# Shaping a minibinder against a bacterial aldo/keto reductase

The target was a bacterial aldo/keto reductase.

Target sequence: MIKAIGVSNFSPAQLADLMTFNSIAPMVNQVETHPFCQQWQAADFMQQHQITIEAWAPFAEGKNDIFTQPLVVSLAQRYHKSVAQIILRWLLQRNVVVIPKSVNPQRIAENFSVFDFSLTDQDMATIATLDLGKPLIANHADPERIKFIGTRHFAT

Starting binder sequence: PRRARAYLTDEDGREVPYDATAYPGRSRSGDPLFLVEVRDDDGRTLMYKVINQNLPSPPNFRFVLLD

In silico complex, binder last:
């Protein structure tokens, strides 16, 4: 029997702590991932430890003018796609799992049309320039304190 | 261990309840953790979630302690 273990919003340090201190190897970590928070360092860590990165808020909840961002709009025009399709294809090429929140049939059809084109390495590098290296939505990133409090285990 | 109920959000946005058990623990820095075992209708382990109470809530998942 295979048991799936998931976590959300864990940093690489918190993942390492969980794996070494609590002896838990999560299979997936759900983190904020979009063009303004691209998670490159975290994704490298997760790939090294066979942890799937799963994006939440892949469109930044519309923040920072994501749908009118000039670089992404230019790509959308060149490929004859929507901005949403460009962002989803970008995540797909990075092996980032996406949790679609939309039940809108038109958006579902748009997602289906992300398998008929590919972004070039230069396109991927262009999108990489948008990364702010910090979350826009999840601002609760500072609760971890490194303190000695005692041994860690899960009660049975 | 604590008795719990887990709620997973399906594709329609509805929360679906599951029987669960929550094992309390702590991280190295002392953050309160729960290892939540979520079970299906047959009592088989469907998944585990590790919840750090000091981090933002996970998407599409929540749990409630029953005791």
């Amino acid at each position: 029997m295979i048991k799936a273990i998931g976590v959300s919003n864990f940093s690489p340090a918190q993942l390492a702590d969980l794996m070494t201190f609590n002896s838990i190897a999560p299979m997936v970590n759900q983190v904020e991932t979009h063009p303004f928070c691209q998670q490159w360092q975290a994704a490298d860590f997760m790939q090294q430890h066979q942890i799937t990165i799963e994006a939440w808020a892949p469109f930044a909840e519309g923040k920072n003018d994501i749908f009118t961002q000039p670089l992404v709009v230019s790509l959308a025009q060149r490929y004859h796609k929507s901005v949403a399709q460009i962002i989803l294809r970008w995540l797909l090429q990075r092996n980032v799992v996406v949790i679609p929140k939309s039940v809108n049939p038109q958006r579902i059809a748009e997602n289906f049309s992300v398998f008929d084109f590919s972004l070039t390495d230069q396109d991927m590098a262009t999108i990489a320039t948008l990364d702010l290296g910090k979350p826009l939505i999840a601002n609760h990133a500072d609760p971890e304190r490194i303190k000695f409090i005692g041994t860690r285990h899960f009660a049975t | 261990p604590r008795r719990a109920r887990a709620y997973l959000t399906d594709e329609d946005g509805r929360e679906v309840p599951y029987d669960a058990t929550a094992y309390p623990g702590r991280s190295r820095s002392g953050d309160p953790l729960f290892l939540v075992e979520v079970r299906d209708d047959d009592g088989r382990t469907l998944m585990y979630k590790v919840i750090n109470q000091n981090l933002p809530s996970p998407p599409n998942f929540r749990f409630v302690l029953l005791d």

All structures and binding effects described here were predicted by computation, not measured.

## The edge strand and its flanking loops

The first trial changed binder arginine 28 to alanine and lysine 49 to glutamine. Arg28, in a loop, had formed a salt bridge and a backbone hydrogen bond with target Asp17 and rested on target Phe21. Lys49, in the fourth strand, had lain against target Gly6.

Computed binding went up, making this design the incumbent, the best so far. Ala28 gave up only the salt bridge. In a shifted pose, Gln49 hydrogen-bonded to the backbone of target Gly6, and binder Ser29 gained a backbone bond with target Asp17, which may have offset the loss.

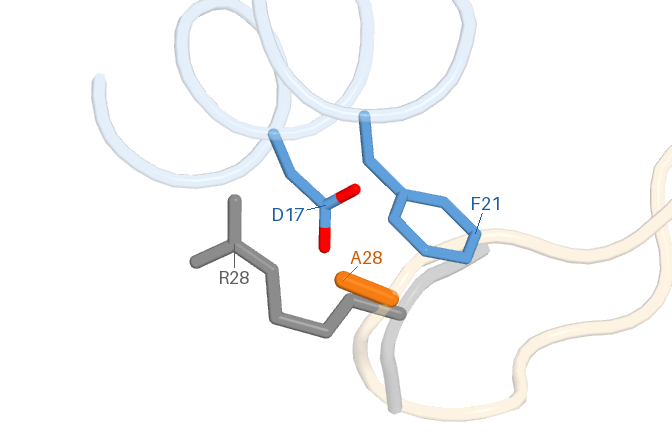
Arginine 28 to alanine, overlaid in the new pose, with the old side chain gray, the new one orange and target Asp17 and Phe21 blue. Here and below, any dashes link polar atoms that lie close in one sampled model; only those that persist from model to model count as bonds in the text.

The second trial combined tyrosine 48 to threonine with asparagine 54 to glycine. Tyr48 had paired its strand backbone with target Ala4 and Gly6 and touched target Ile5, while loop residue Asn54 had no lasting contact. The modelled interaction got much weaker. Thr48 kept the Ile5 and Gly6 contacts but lost the bond to Ala4. Shorter strand pairing may have mattered in this setting, though neither substitution was tested alone.

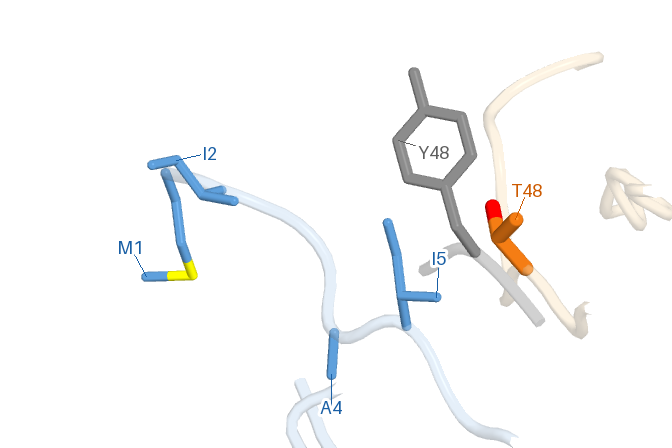
Tyrosine 48 to threonine, beside target Ala4 and Ile5.

Next, asparagine 54 to glycine was paired with asparagine 60 to aspartate. Of these loop residues, only Asn60 had a steady partner, hydrogen-bonding to target Gln30. The variant underperformed badly in silico. It could not be placed reliably on the target, so there were no new contacts to explain why.

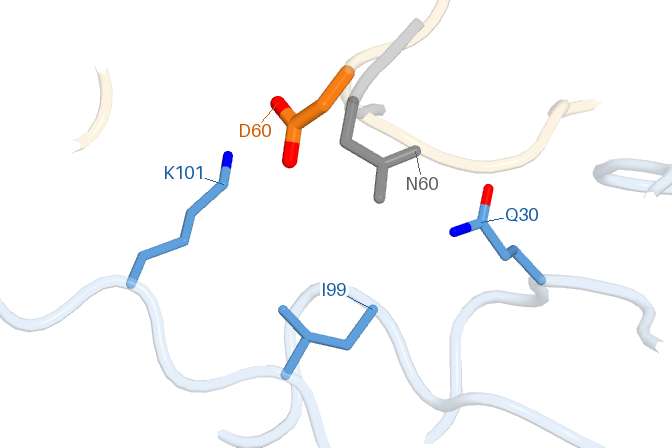
Asparagine 60 to aspartate, overlaid on the incumbent's pose near target Gln30 and Lys101.

Trial four changed alanine 28 to glutamine and leucine 55 to lysine. Ala28 had contacted target Asp17 and Phe21, and loop residue Leu55 had nestled against target Phe10 and Gln14. The pair was predicted to destabilize the complex severely, leaving its arrangement uncertain. Putting a charge where leucine had covered an aromatic ring was one plausible cause.

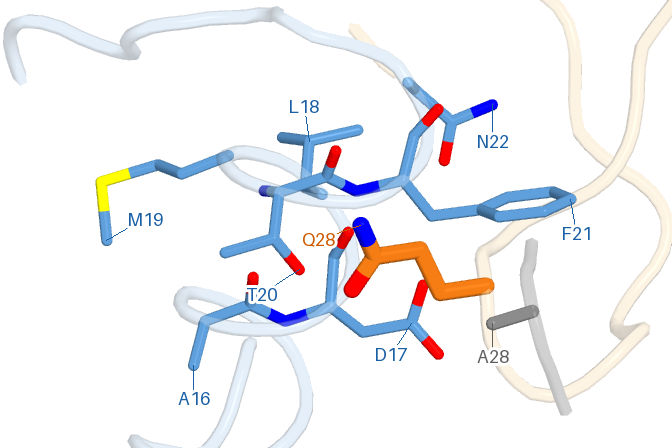
Alanine 28 to glutamine, overlaid on the incumbent's pose near target Asp17 and Phe21.

Glutamine 53 to phenylalanine and aspartate 67 to glutamate altered two loop positions without lasting target contacts. Computed binding fell sharply, and no dependable pose emerged. The known contacts did not account for this.

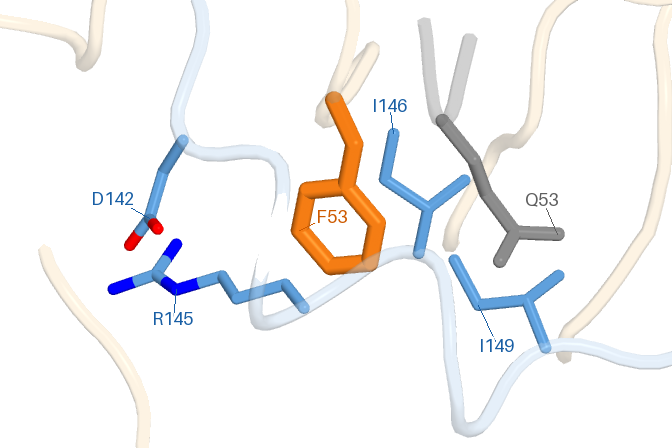
Glutamine 53 to phenylalanine, with target Arg145, Ile146 and Ile149.

The sixth trial took proline 59 to serine and phenylalanine 63 to valine. Pro59, in a loop, had sat against target Gln30 and Trp56, whereas Phe63, in the fifth strand, had no regular target partner. These substitutions were predicted to weaken binding greatly, and the binder's placement was unresolved. Proline both stiffens a loop and offers a nonpolar face to tryptophan, so serine may have sacrificed both benefits.

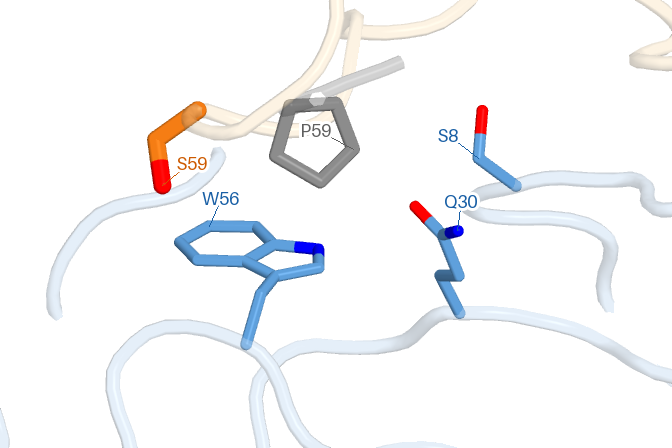
Proline 59 to serine, with target Ser8, Gln30 and Trp56.

Trial seven changed tyrosine 48 to threonine and glutamine 49 to arginine. Tyr48 had run along target Ala4, Ile5 and Gly6, and Gln49 had bonded to the last of these. The modelled interaction got stronger, and both substitutions were carried forward.

Thr48 again lacked the Ala4 bond, but in the shifted pose Arg49 hydrogen-bonded to target Gln30, and binder Glu37 formed a salt bridge with target Lys3. Arginine's long reach and hydrogen-bond donors probably suited this site. Threonine had now appeared in both a loss and a gain, showing how much an accompanying substitution could matter.

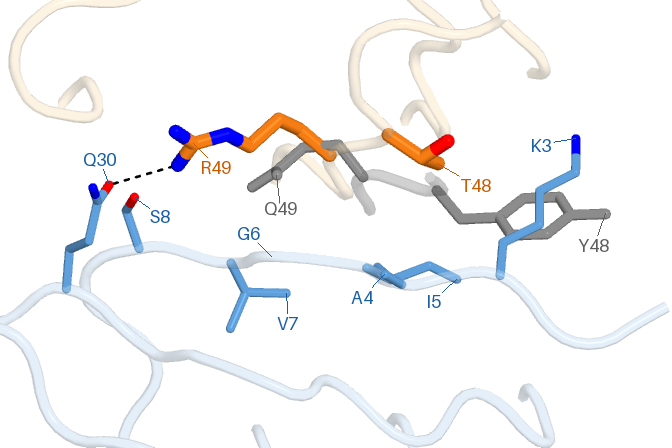
Tyrosine 48 to threonine and glutamine 49 to arginine, with target Lys3 through Ser8 and Gln30.

Threonine 48 to proline came next, with glutamine 53 to leucine. Thr48 had touched target Ile5 and paired with target Gly6; Gln53 had no steady partner. Computed binding went down. Pro48 retained the Gly6 bond but left Ile5, while binder Met47 settled against target Ile5, Gly6 and Val28, and Leu53 met target Arg145. Proline's constrained backbone may have fitted the strand poorly enough to outweigh this added packing.

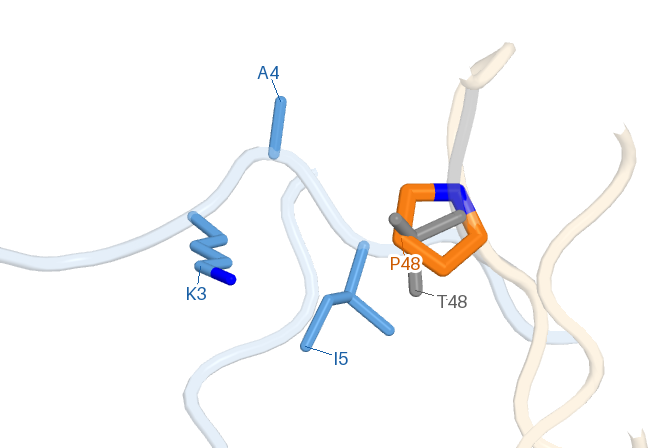
Threonine 48 to proline, beside target Lys3, Ala4 and Ile5.

## The helix face and the patch around target Phe10

Trial nine changed tyrosine 23 to glutamate and arginine 26 to valine, both in the binder's second strand. Tyr23 had no persistent target contact, and Arg26 had made a backbone hydrogen bond with target Asn22. The pair was predicted to stabilize the complex and entered the incumbent. Val26 preserved that bond, but the pose moved and binder Ser29 let go of target Asp17. These contacts did not explain the gain.

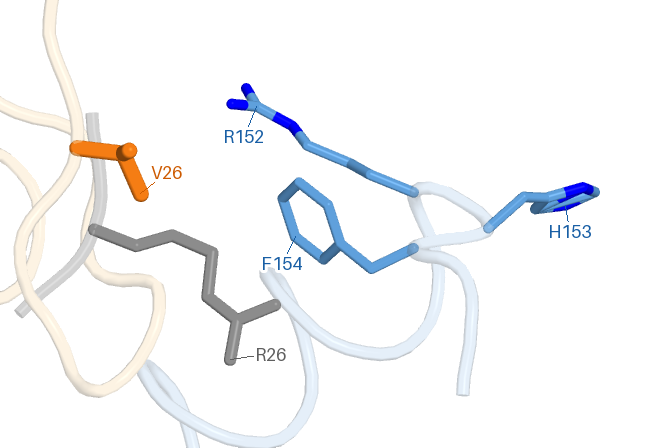
Arginine 26 to valine, with target Arg152, His153 and Phe154.

Four substitutions followed together: alanine 28 to aspartate, serine 29 to aspartate, threonine 48 to phenylalanine and proline 56 to serine. Ala28 had touched target Asp17 and Phe21, Thr48 target Ile5 and Gly6, and Pro56 target Asn9, while Ser29 was unengaged. In silico, the variant underperformed by a wide margin and had no trustworthy pose. Two new carboxylates near target Asp17 could have been repelled, although any of the four changes might have contributed.

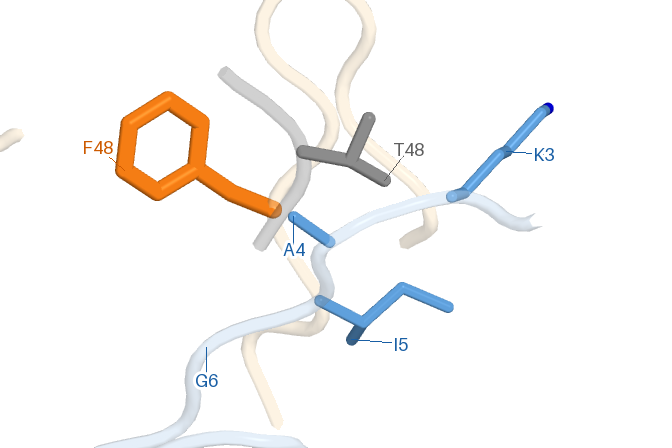
Threonine 48 to phenylalanine, overlaid on the incumbent's pose along target Lys3 through Gly6.

Trial eleven combined serine 27 to histidine, leucine 33 to glutamate, leucine 55 to phenylalanine and asparagine 60 to serine. Leu55 had leaned on target Phe10 and Gln14. Ser27 had merely grazed target Phe21 and Asn22, Leu33 target Leu18 and Asn22, and Asn60 target Lys101. The modelled interaction became far weaker, with no reliable geometry. A charge near target Leu18 or a bulkier ring against target Phe10 may have disturbed the nonpolar patch.

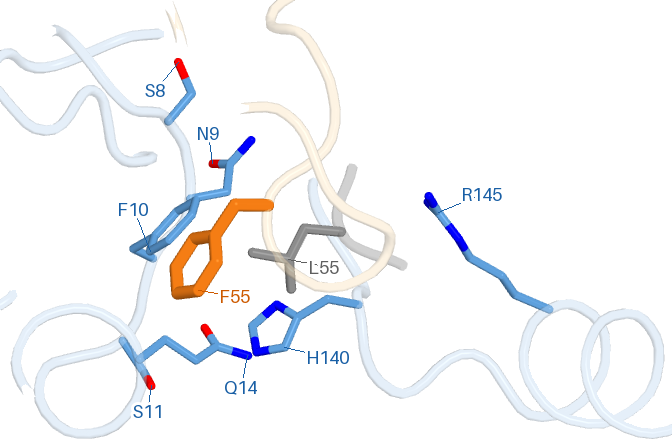
Leucine 55 to phenylalanine, overlaid on the incumbent's pose near target Phe10 and Gln14.

The twelfth trial changed valine 50 to serine and leucine 55 to asparagine. Val50 had paired with the backbone of target Gly6 and touched target Ile24, while Leu55 still covered target Phe10 and Gln14. Computed binding dropped steeply, and the binder could not be positioned with confidence. Both substitutions replaced hydrophobic side chains with polar ones, probably removing useful packing.

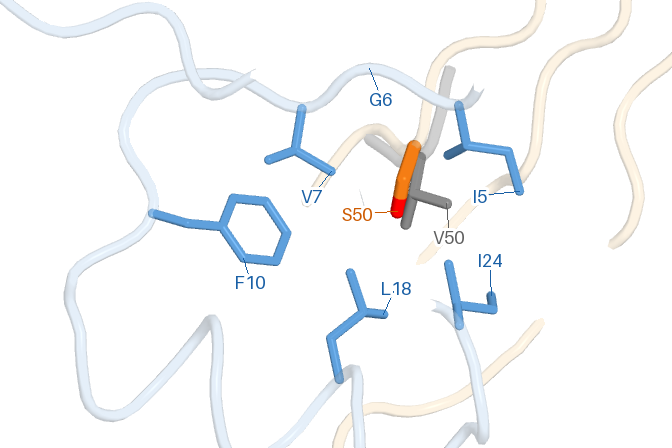
Valine 50 to serine, overlaid on the incumbent's pose near target Gly6, Phe10 and Ile24.

## The polar site at target Gln30 and the adjoining strand

Trial thirteen brought glycine 25 to leucine, glutamine 53 to proline, asparagine 54 to glycine and asparagine 60 to aspartate. None of the old residues had a firm target contact, though Asn60 had brushed target Lys101. The variant outperformed the incumbent in silico and replaced it.

In the adjusted pose, Asp60 hydrogen-bonded to target Gln30 despite lying near the like charge of target Glu54. Leu25 lightly touched target Asn22 and Ile24, Gly54 grazed target Arg145, and binder Ser29 recovered its bond to target Asp17. Gly54 and Asp60 had fared badly together in trial three, so context evidently mattered. Pro53 had no steady contact, but proline followed by glycine often favors a turn and may have helped arrange the loop.

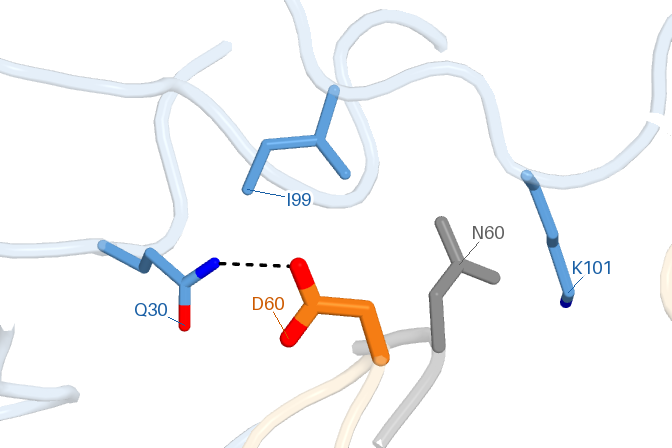
Asparagine 60 to aspartate, with target Gln30, Ile99 and Lys101.

Threonine 9 to lysine was then tested with arginine 49 to glutamate. Thr9, in the first strand, had no stable partner; Arg49 had lain on target Gly6 and hydrogen-bonded to target Ser8 and Gln30. The substitutions were predicted to destabilize the complex greatly. Glu49 exchanged those bonds for one to the backbone of target Val7, binder Asp60 lost target Gln30, and Lys9 only skimmed target Phe148. A shorter, acidic side chain probably could not sustain arginine's network.

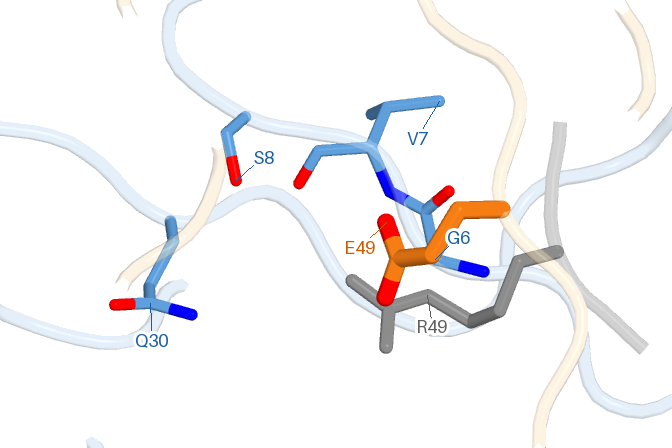
Arginine 49 to glutamate, with target Gly6, Val7, Ser8 and Gln30.

Trial fifteen changed alanine 28 to phenylalanine, leucine 33 to methionine, proline 56 to valine and proline 59 to glutamate. Ala28 had contacted target Asp17 and Phe21, and Leu33 had brushed target Phe10, Leu18 and Asn22. Pro56 had engaged target Asn9, and Pro59 target Gln30 and Trp56.

Computed binding went far down. Met33 packed against target Phe10, Val56 added a backbone bond with target His140, and Glu59 formed a salt bridge with target Lys101. However, Glu59 no longer touched target Trp56, and binder Ser29, Arg49 and Pro58 lost their respective contacts with target Asp17, Gln30 and Ser8. Removing two prolines may have loosened the loop at a cost the new contacts could not repay.

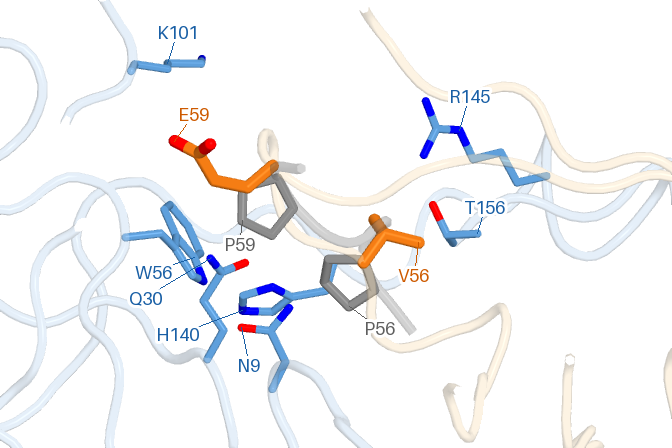
Proline 56 to valine and proline 59 to glutamate, with target Asn9, Gln30, Trp56, Lys101 and His140.

In the fourth strand, threonine 48 to glutamate was combined with arginine 49 to histidine. Thr48 had contacted target Ile5 and Gly6, and Arg49 target Gly6, Ser8 and Gln30. The modelled interaction weakened markedly. Glu48 kept threonine's contacts, and His49 bonded to target Gly6 and Ser8, but neither His49 nor binder Asp60 held target Gln30. As with glutamate at position 49, insufficient reach was a plausible reason.

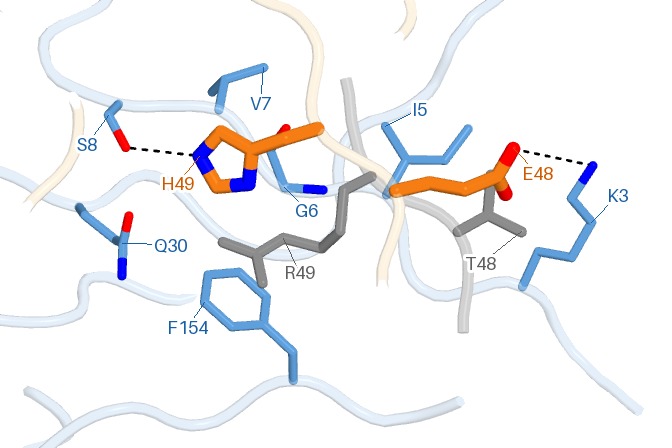
Threonine 48 to glutamate and arginine 49 to histidine, with target Ile5, Gly6, Ser8 and Gln30.

Trial seventeen joined glutamate 11 to leucine, alanine 28 to leucine, arginine 49 to glycine and leucine 55 to tyrosine. Glu11 had grazed target Ser102 and Val103. Ala28 had met target Asp17 and Phe21, Arg49 target Gly6, Ser8 and Gln30, and Leu55 target Phe10 and Gln14. The set was predicted to weaken binding drastically and yielded no credible pose. Losing arginine's hydrogen bonds and enlarging residue 55 were both possible causes.

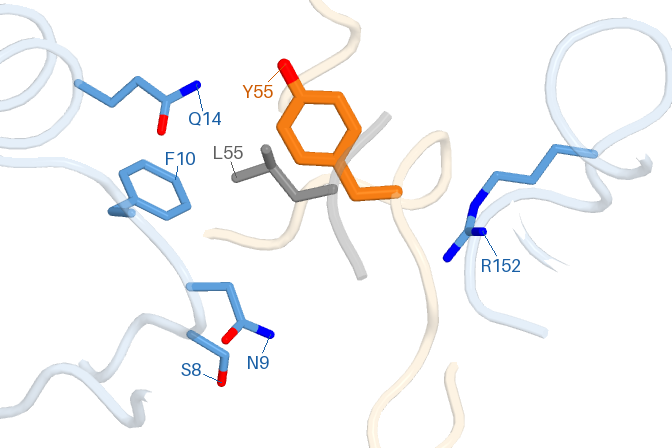
Leucine 55 to tyrosine, overlaid on the incumbent's pose near target Phe10 and Gln14.

Threonine 48 to tyrosine and proline 53 to glutamine restored two starting residues. Thr48 had contacted target Ile5 and Gly6, and Pro53 had no lasting partner. The variant greatly underperformed the incumbent in silico. Tyr48 added packing against target Lys3 without recovering the bond to target Ala4. Despite some new nonpolar contacts elsewhere, binder Pro56 and Pro59 stopped packing against target Asn9 and Gln30, and Ser29 lost target Asp17. This fitted a role for Pro53 in shaping the loop, without isolating it.

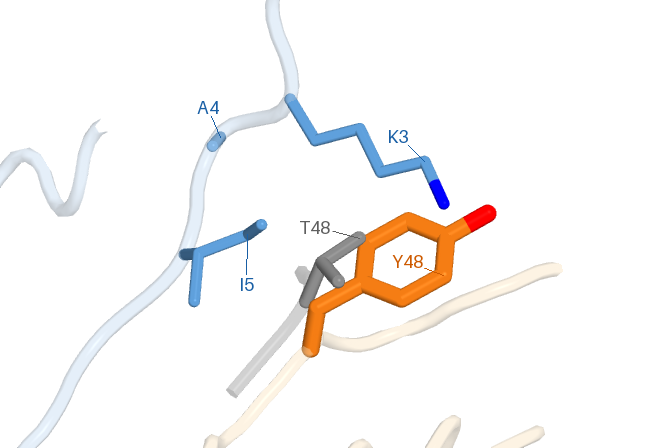
Threonine 48 to tyrosine, beside target Lys3, Ala4 and Ile5.

## The interface as a whole

The best design came from trial thirteen and was predicted to bind far more strongly than the start. It had acquired Glu23, Leu25, Val26, Ala28, Thr48, Arg49, Pro53, Gly54 and Asp60.

Final binder sequence: PRRARAYLTDEDGREVPYDATAEPLVSASGDPLFLVEVRDDDGRTLMTRVINPGLPSPPDFRFVLLD

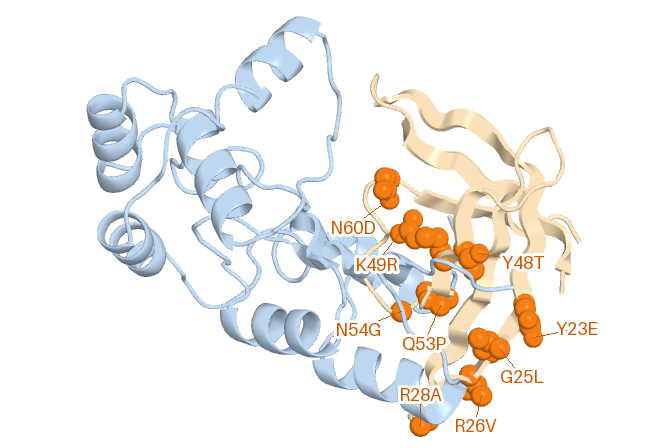
The final complex, with the target pale blue, the binder pale orange and side chains that differ from the start as orange spheres.

The predictions favored a binder strand paired with target Gly6, with threonine at 48 against target Ile5 and hydrophobic valine at 50 against target Ile24. Between them, they preferred arginine, a long hydrogen-bond donor reaching target Ser8 and Gln30. In the following loop, they favored Asn52 and aliphatic Leu55 against target Phe10, rigid prolines at 56 and 59 against target Asn9 and Trp56, and, in the context of trial thirteen, Asp60 bonded to target Gln30. Along the target helix, backbone bonds involving binder positions 26, 28 and 29 held the contact, and a small alanine sufficed at 28.

Although always tested in combinations, the disfavored choices included proline at binder position 48, glutamate, histidine or glycine at 49, serine at 50, polar or aromatic replacements at 55, acids facing target Asp17, and removal of the loop prolines. New contacts alone did not ensure stronger predicted binding, especially when those around target Gln30 were lost in exchange.